Substitutions in an antibody Fv modelled against a bacterial UPF0033 protein

The target was a bacterial UPF0033 domain-containing protein. The site addressed by the antibody Fv was a largely helical surface, bordered by loops, that mixed nonpolar and charged side chains. Nothing was measured in the laboratory: every structure and outcome was a computed prediction.

Target sequence: MADKTLDVCGEVCPMPVLRTKRALEEMKAGKTLEVIVDYPPSKENVRRLALSEGNEVLEVKEEGNLIKILIRKR

Starting Fv: VH: QITLKESGPTLVKPTQTLTLTCTVSGFSLTSYDVNWIRQPPGKALEWLGVIYYDDEKYYNAAFMSRLTITKDNSKNQVVLTMNNMDPVDTATYYCARETRLEFGIQLAYWGQGTLVTVSS VL: DIQMTQSPSSLSASVGDRVTITCKASQDILKFLAWYQQKPGKAPKLLIYDASKRHTGVPDRFSGSGYGTDFTFTISSLQPEDIATYFCQQTLLIVATFGQGTKLEIK

Backbone model:
């Protein structure tokens, strides 16, 4: 289970990315964040943001029309 | 050397389908993504879409209904197909590759471009 | 879509001048901005990425700065070969959007 879950389904660009960044900034190193999106470009944008700031993307899982990105804060 | 080169027809009639081929060299399509971008004469660049190394595709919503990008990794070819061409689609078409040095979508390697004119 | 607005649309300067071009994003794009140089009849050439990082082989006179929505591109000492149109691009979202360009002339 992730330490924190962020559901950004239905949100328009760039809000999924900006909310993900804010959530990670508030987290301690080693904690995990699960980001849930329903739009494939948002998944890639969230993944790119996380990696660009040195975090680790542990898993990207598709469940129906939802995409769940599991991120570990550096 | 990393190269990309666009090929295909330079004149297309309205309503016809455009097919352009990007032939790449110096890198593998199983390791790098290829983008399509166009530029109407005298106007700004317009990003059309990308095909990822693992075949995942993303398209500009404005073109999504009539745009398809495919590739053949063994032939080093990426193919752009755009249906129902209109004179406003007249542009120079480019294929381009990201740097892969950072995670942003910045395009370091471009083909020379091919001008496609859409007219009767 | 994130709109990219450049200013000025055209600019005339002398060799040796400091040239500044600005790019404004309609929404926050963090550091994810690139600058390109395009000469007539040629493909764009990547100069700057991540707002301030020079791409390989790009001369030191080219620089960039900014974060969020306001970005600046600078040529510290204009050279004759710098005649071109310059474009910004937001690189945060995979649906890339480009500025309309700034045409730079020497005189």
């Amino acid at each position: 289970m992730a330490d924190k879950t962020l559901d950004v389904c239905g949100e328009v660009c760039p809000m999924p990315v900006l909310r993900t960044k804010r959530a990670l900034e508030e987290m301690k190193a080693g904690k995990t964040l699960e980001v849930i999106v329903d739009y494939p470009p948002s998944k890639e944008n969230v993944r790119r943001l996380a990696l660009s700031e040195g975090n680790e993307v542990l898993e990207v899982k598709e469940e129906g029309n939802l995409i769940k990105i599991l991120i570990r804060k550096r | 050397q990393i190269t990309l080169k666009e090929s295909g027809p330079t004149l297309v009639k309205p309503t016809q389908t455009l097919t352009l081929t990007c032939t790449v060299s110096g890198f593998s399509l199983t390791s790098y993504d290829v983008n399509w971008i166009r530029q109407p004469p005298g106007k700004a660049l317009e990003w059309l879409g990308v095909i990822y190394y693992d075949d995942e595709k993303y398209y500009n919503a404005a073109f999504m209904s009539r745009l398809t990008i495919t590739k053949d990794n063994s032939k080093n070819q990426v193919v752009l197909t755009m249906n129902n061409m209109d004179p406003v689609d007249t542009a120079t078409y480019y294929c381009a590759r990201e740097t892969r040095l950072e995670f942003g979508i910045q395009l370091a390697y471009w083909g020379q471009g091919t001008l496609v004119t859409v007219s009767s | 879509d994130i709109q990219m607005t450049q200013s000025p649309s055209s600019l005339s300067a002398s060799v040796g001048d400091r040239v500044t071009i600005t790019c404004k994003a309609s929404q926050d794009i963090l550091k994810f901005l690139a600058w390109y140089q395009q000469k007539p009849g040629k493909a764009p050439k990547l100069l700057i990425y991540d707002a301030s990082k020079r791409h390989t082989g790009v001369p030191d006179r080219f620089s960039g700065s900014g974060y969020g929505t306001d970005f600046t591109f600078t040529i510290s000492s204009l050279q004759p070969e710098d005649i071109a149109t310059y474009f910004c691009q937001q690189t945060l979202l995979i649906v890339a959007t480009f500025g309309q360009g700034t045409k730079l002339e020497i005189k």

Binder residues carry the prefix HC (heavy chain) or LC (light chain), and unprefixed residues belong to the target. Numbering is sequential along each chain. Initially, CDR-H2 faced P40, P41, K43 and E44, and CDR-H3 faced R48 and S52. The light chain spanned C13 to K21 and also reached the helix bearing N45. Each mutant was compared with the parent, meaning the best design up to that point.

1. HC G104P/LC L92N altered both CDR3 loops. HC G104 had grazed R48, while LC L92 lay against V17 and hydrogen-bonded to R48 through its backbone. The pair was predicted to hurt binding and was dropped. The mutant could not be placed reliably, so its contacts were unknown. Proline may have distorted CDR-H3, or polar asparagine may have suited nonpolar V17 poorly.

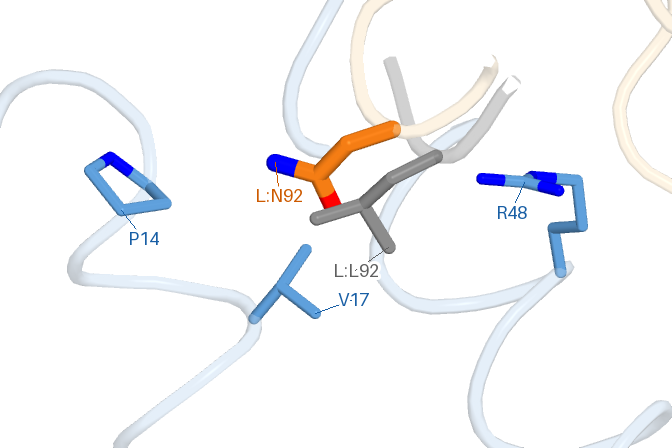
LC L92N is shown with target P14, V17 and R48 (old side chain gray, new orange, target blue). Throughout, dashed lines are the polar contacts of just the one model drawn; the text goes by what most predictions agree on, which may be fewer bonds.

2. LC D28I/LC I94W replaced a CDR-L1 aspartate touching L18 and a CDR-L3 isoleucine that met P41 and E44, its backbone bonded to N45. The model indicated a probable impairment, and the parent stood. No dependable structure emerged to explain this, although tryptophan may have been too large for the space beside N45.

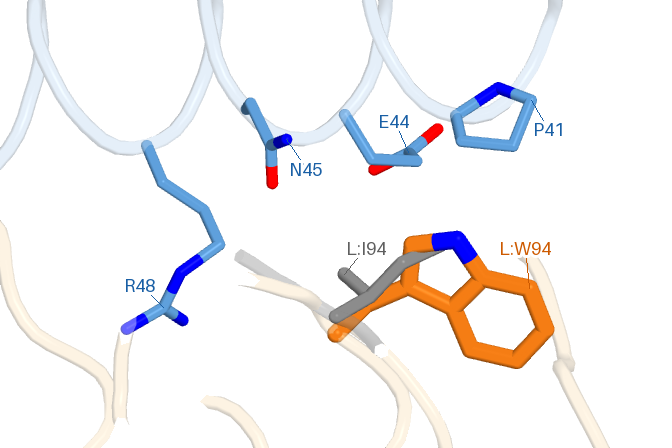
LC I94W is shown with target P41, E44, N45 and R48.

3. HC I105Y/LC F32T changed a CDR-H3 residue resting on R48 and a CDR-L1 ring resting on S52. The prediction suggested a less potent binder than the parent, which was retained. With the binding geometry uncertain, neither substitution could be singled out. One possibility was that threonine fell short of the helix.

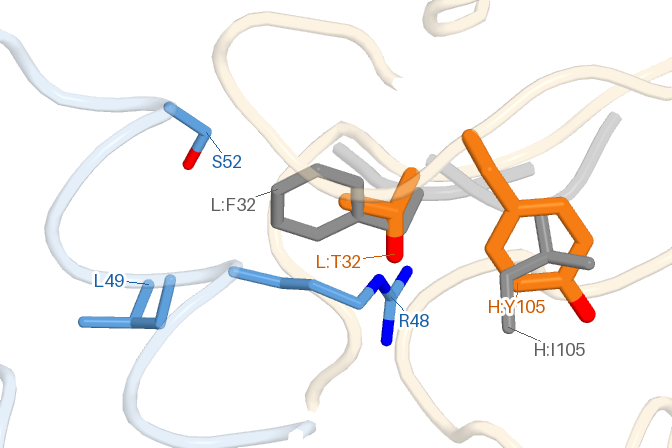
HC I105Y/LC F32T is overlaid on the parent's pose, with target R48, L49 and S52.

4. HC Y52L/HC I105W replaced a CDR-H2 tyrosine, which touched and hydrogen-bonded to E44, and the isoleucine on R48. Set against the parent, this mutant was a far stronger predicted binder and became the new parent. Leucine still met E44, and tryptophan covered E44 and R48. HC D33 gained a salt bridge to R48, HC Y58 reached E44 and LC I2 reached P14. Hydrogen bonds from HC Y58 to K43, and from the LC T91 and LC L92 backbones to R48, were lost. The smaller leucine and broad indole may together have seated the helix better.

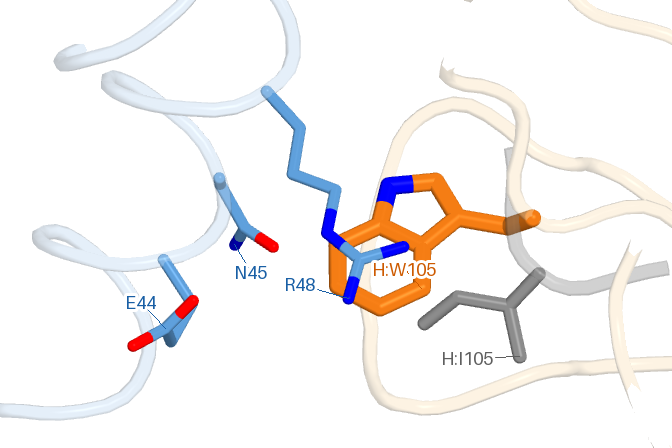
HC I105W is shown with target E44, N45 and R48.

5. HC G104S/LC L92Y exchanged the glycine at the edge of R48 and the leucine against V17. Introducing them sharply lowered predicted affinity, and neither was kept. The model settled on no clear arrangement. As in mutant 1, the loops may have needed glycine's flexibility, a compact nonpolar partner for V17, or both.

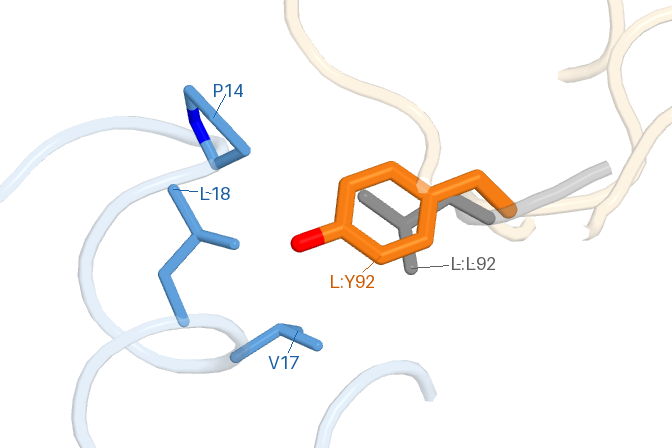
LC L92Y is shown with target P14, V17 and L18.

6. HC R100Y/LC Q27V replaced a CDR-H3 arginine that skimmed R48 and a CDR-L1 glutamine lying on P14. The mutant was computed to bind about as well as the parent and was not adopted. Valine preserved the P14 contact, while tyrosine found no lasting partner. Gains elsewhere, including LC L93 against C13, may have balanced losses such as HC W105 against E44.

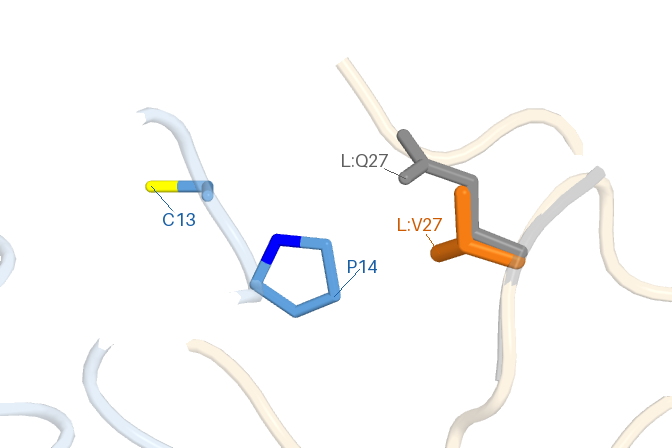
LC Q27V is shown with target C13 and P14.

7. HC E102Q/LC V95Q changed two CDR3 residues, neither in sustained contact with the target. The pair was predicted to help binding and was carried forward. LC Q95 hydrogen-bonded to N45, HC Q102 remained unengaged, and LC I94 left P41 and E44. Pairing of the glutamine and asparagine amides was a plausible cause, though removing a heavy-chain negative charge could also have contributed.

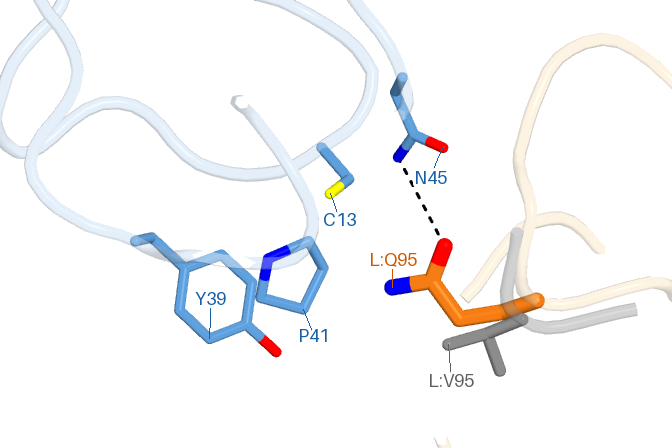
LC V95Q is shown with target C13, Y39, P41 and N45.

8. HC F103I/HC W105A removed two CDR-H3 rings, the first now without a steady partner and the second lying on R48. The prediction was a probable wash, so the parent stayed. Isoleucine met L51 and S52, alanine scarcely reached R48, and the HC D33 salt bridge disappeared. The new packing may have offset those losses; neither tryptophan nor the bridge appeared indispensable.

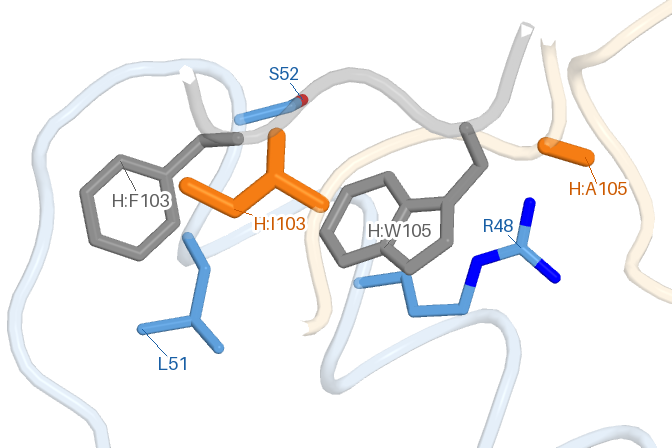
HC F103I/HC W105A is shown with target R48, L51 and S52.

9. HC D33F/HC L52F replaced the CDR-H1 aspartate paired with R48 and the leucine against E44. The model suggested a much less potent binder, which was discarded. HC F33 made no stable contact, HC F52 still touched E44, and HC Y58 gained a hydrogen bond to E44. Because mutant 8 had tolerated losing the salt bridge, aromatic bulk at either position may have mattered more.

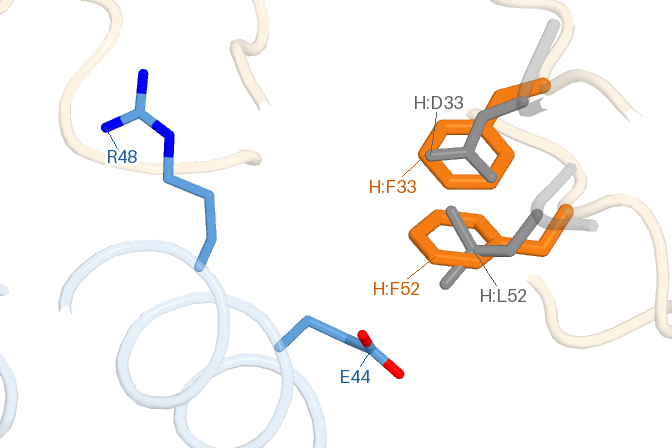
HC D33F/HC L52F is shown with target E44 and R48.

10. LC F32T/LC L93V shortened a CDR-L1 side chain then touching L49 and a CDR-L3 side chain touching P14 and N45. Against the parent, this was a far weaker predicted binder and was set aside. Valine kept those neighbours and added C13, but threonine lost contact and LC D28 left L18. Together with mutant 3, this cast suspicion on threonine without isolating it.

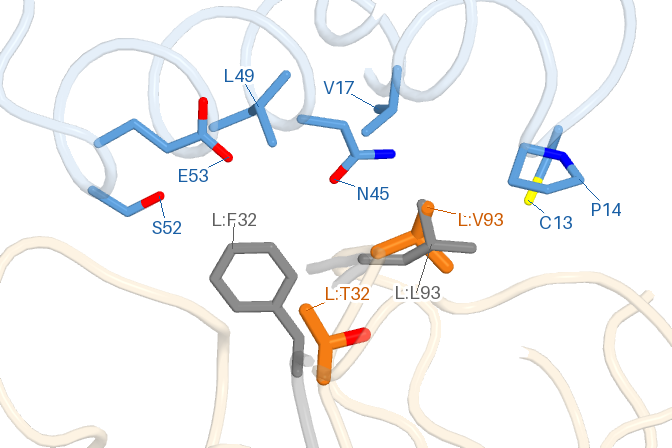
LC F32T/LC L93V is shown with target C13, P14, V17, N45, L49, S52 and E53.

11. LC L92I/LC I94L swapped isomers in CDR-L3, where LC L92 met V17 and LC I94 met R48 while bonding to N45. Introducing the swap lowered predicted affinity, leaving the parent in place. LC I92 added P14, and LC L94 traded R48 for E44 but kept its backbone bond. These contacts did not explain the decline; altered branching may have strained the loop.

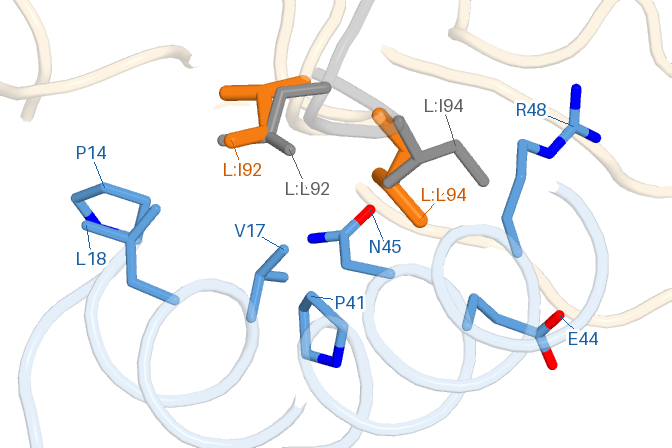
LC L92I/LC I94L is shown with target P14, V17, L18, P41, E44, N45 and R48.

12. HC F103K/LC I94V replaced the unengaged CDR-H3 phenylalanine and the isoleucine beside N45 and R48. The mutant was computed to bind better and became the parent. Valine touched both E44 and R48 and retained the backbone bond to N45, while lysine only brushed S52. New hydrogen bonds joined HC Q102 to R47 and HC Y58 to the P40 backbone, although HC D33 neared the like-charged E44. The smaller valine may have allowed a closer fit, but its effect was inseparable from lysine's.

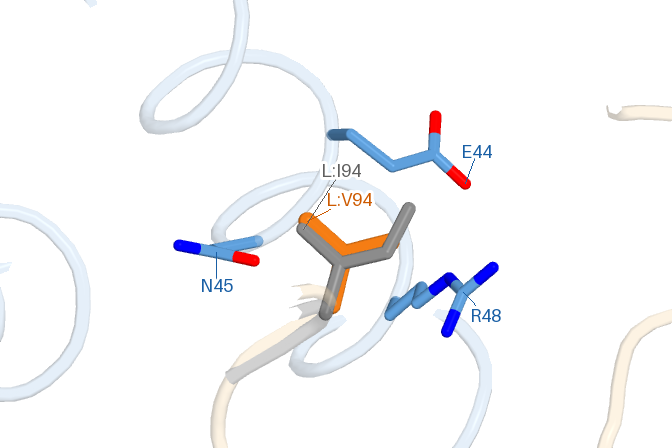
LC I94V is shown with target E44, N45 and R48.

13. HC Y53I/LC L30Y changed a CDR-H2 tyrosine lying along R47 and a CDR-L1 leucine against L18 and K21. The pair was predicted to hurt binding greatly and was dropped. LC Y30 kept the same partners, but HC I53 disengaged, HC Q102 lost its bond to R47 and HC W105 left L51. Uncovering R47 was a likely cost, though the larger light-chain ring could also have interfered.

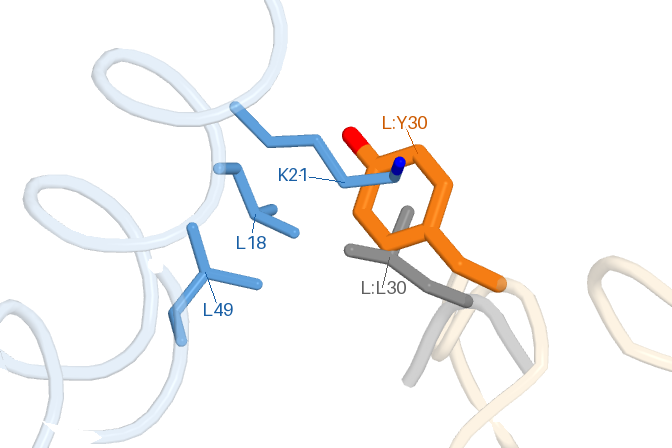
LC L30Y is shown with target L18, K21 and L49.

14. HC L52Y/HC E56Y replaced the leucine on E44 and a CDR-H2 glutamate that formed a salt bridge with K43 near the acidic E44 and E62. The model indicated a probable severe impairment, and the parent stood. No trustworthy complex was obtained. Losing the charge pair may have mattered, and an unfavorable ring at HC 52 would agree with mutants 4 and 9.

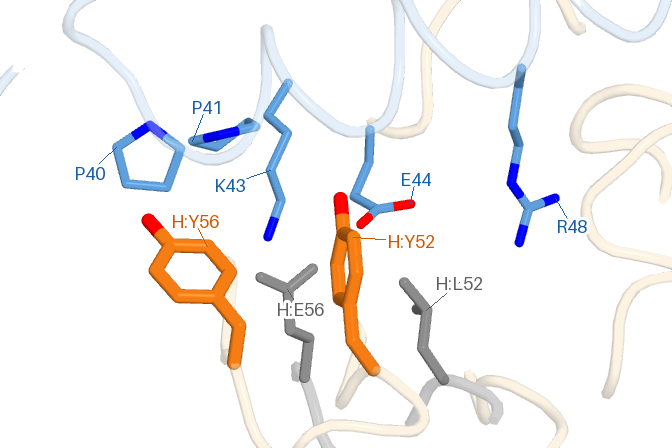
HC L52Y/HC E56Y is shown with target P40, P41, K43, E44 and R48.

15. HC Y58W/LC F32K altered the CDR-H2 tyrosine that covered P40, P41 and E44 and bonded to the P40 backbone, plus the phenylalanine on L49 and S52. The prediction suggested roughly equal potency, and the mutant was not adopted. Tryptophan covered the same patch without the bond, and HC L52 left E44. Lysine hydrogen-bonded to S52 and formed a salt bridge with E53, so its length and charge may have compensated for the missing ring.

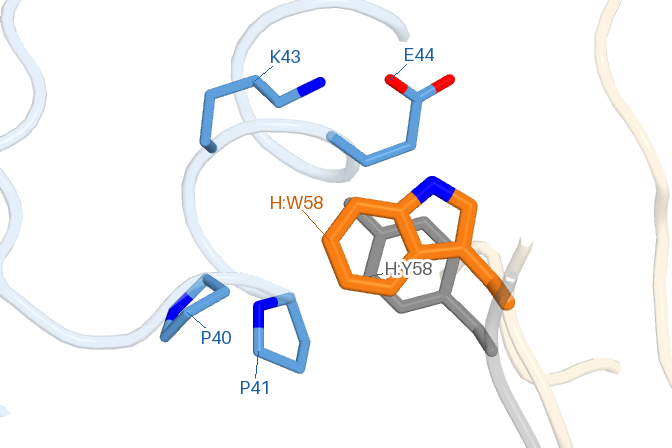
HC Y58W is shown with target P40, P41, K43 and E44.

16. HC Y58M/HC Q102A replaced that tyrosine over P40, P41 and E44 and the glutamine bonded to R47. Set against the parent, this was a far weaker predicted binder and was not kept. Methionine reached only P41, alanine merely grazed R48, and several other contacts lapsed. Losing a flat ring over the prolines, the R47 bond, or both probably accounted for the decline.

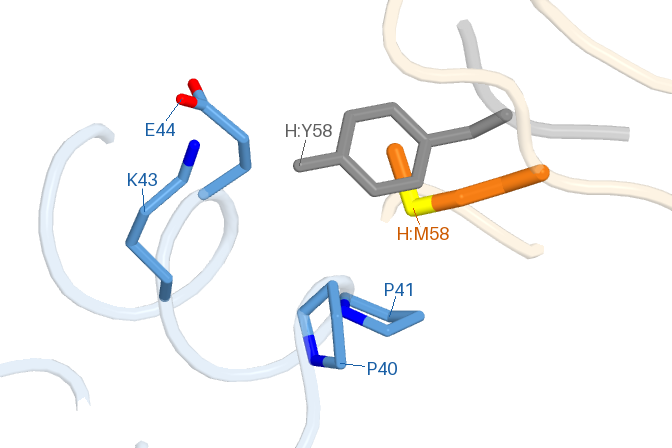
HC Y58M is shown with target P40, P41, K43 and E44.

The best design was mutant 12, which had accumulated HC Y52L/E102Q/F103K/I105W and LC I94V/V95Q. It was predicted to bind far better than the starting Fv, with a confidently modelled interface.

Final Fv: VH: QITLKESGPTLVKPTQTLTLTCTVSGFSLTSYDVNWIRQPPGKALEWLGVILYDDEKYYNAAFMSRLTITKDNSKNQVVLTMNNMDPVDTATYYCARETRLQKGWQLAYWGQGTLVTVSS VL: DIQMTQSPSSLSASVGDRVTITCKASQDILKFLAWYQQKPGKAPKLLIYDASKRHTGVPDRFSGSGYGTDFTFTISSLQPEDIATYFCQQTLLVQATFGQGTKLEIK

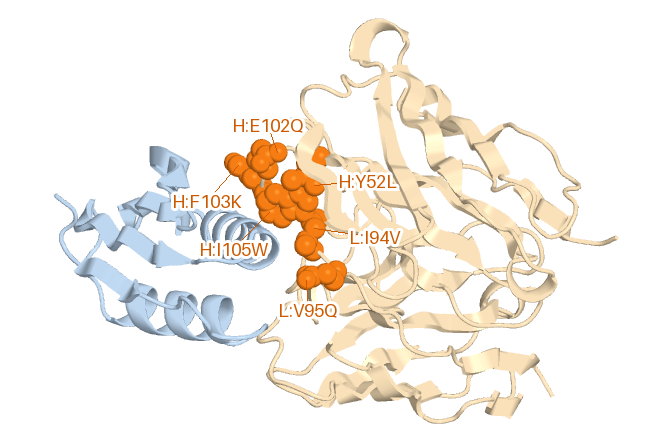
The final complex is shown with the target pale blue, the binder pale orange and side chains differing from the start as orange spheres.

Because substitutions came in pairs, preferences at single positions remained inferences. On the heavy chain, the predictions favored an aromatic ring at HC 58 over P40 and P41, leucine at HC 52 beside E44, and HC Y53 and HC Q102 around R47. The acidic HC D33 and HC E56 paired with R48 and K43, respectively. HC W105 covered R48 and L51, although alanine was tolerated there alongside HC I103.

On the light chain, they favored leucines at LC 30, 92 and 93 along the largely nonpolar patch from C13 to K21, a compact valine at LC 94 with its backbone bonded to N45, and glutamine at LC 95 as a further partner for N45. LC 32 appeared to need enough reach to meet the helix near S52, whether as phenylalanine or lysine. The predictions disfavored mutants that put rings at HC 33, HC 52, HC 56, LC 30, LC 92 or LC 94, replaced HC G104, shortened LC 32 to threonine, or gave up the contacts with R47.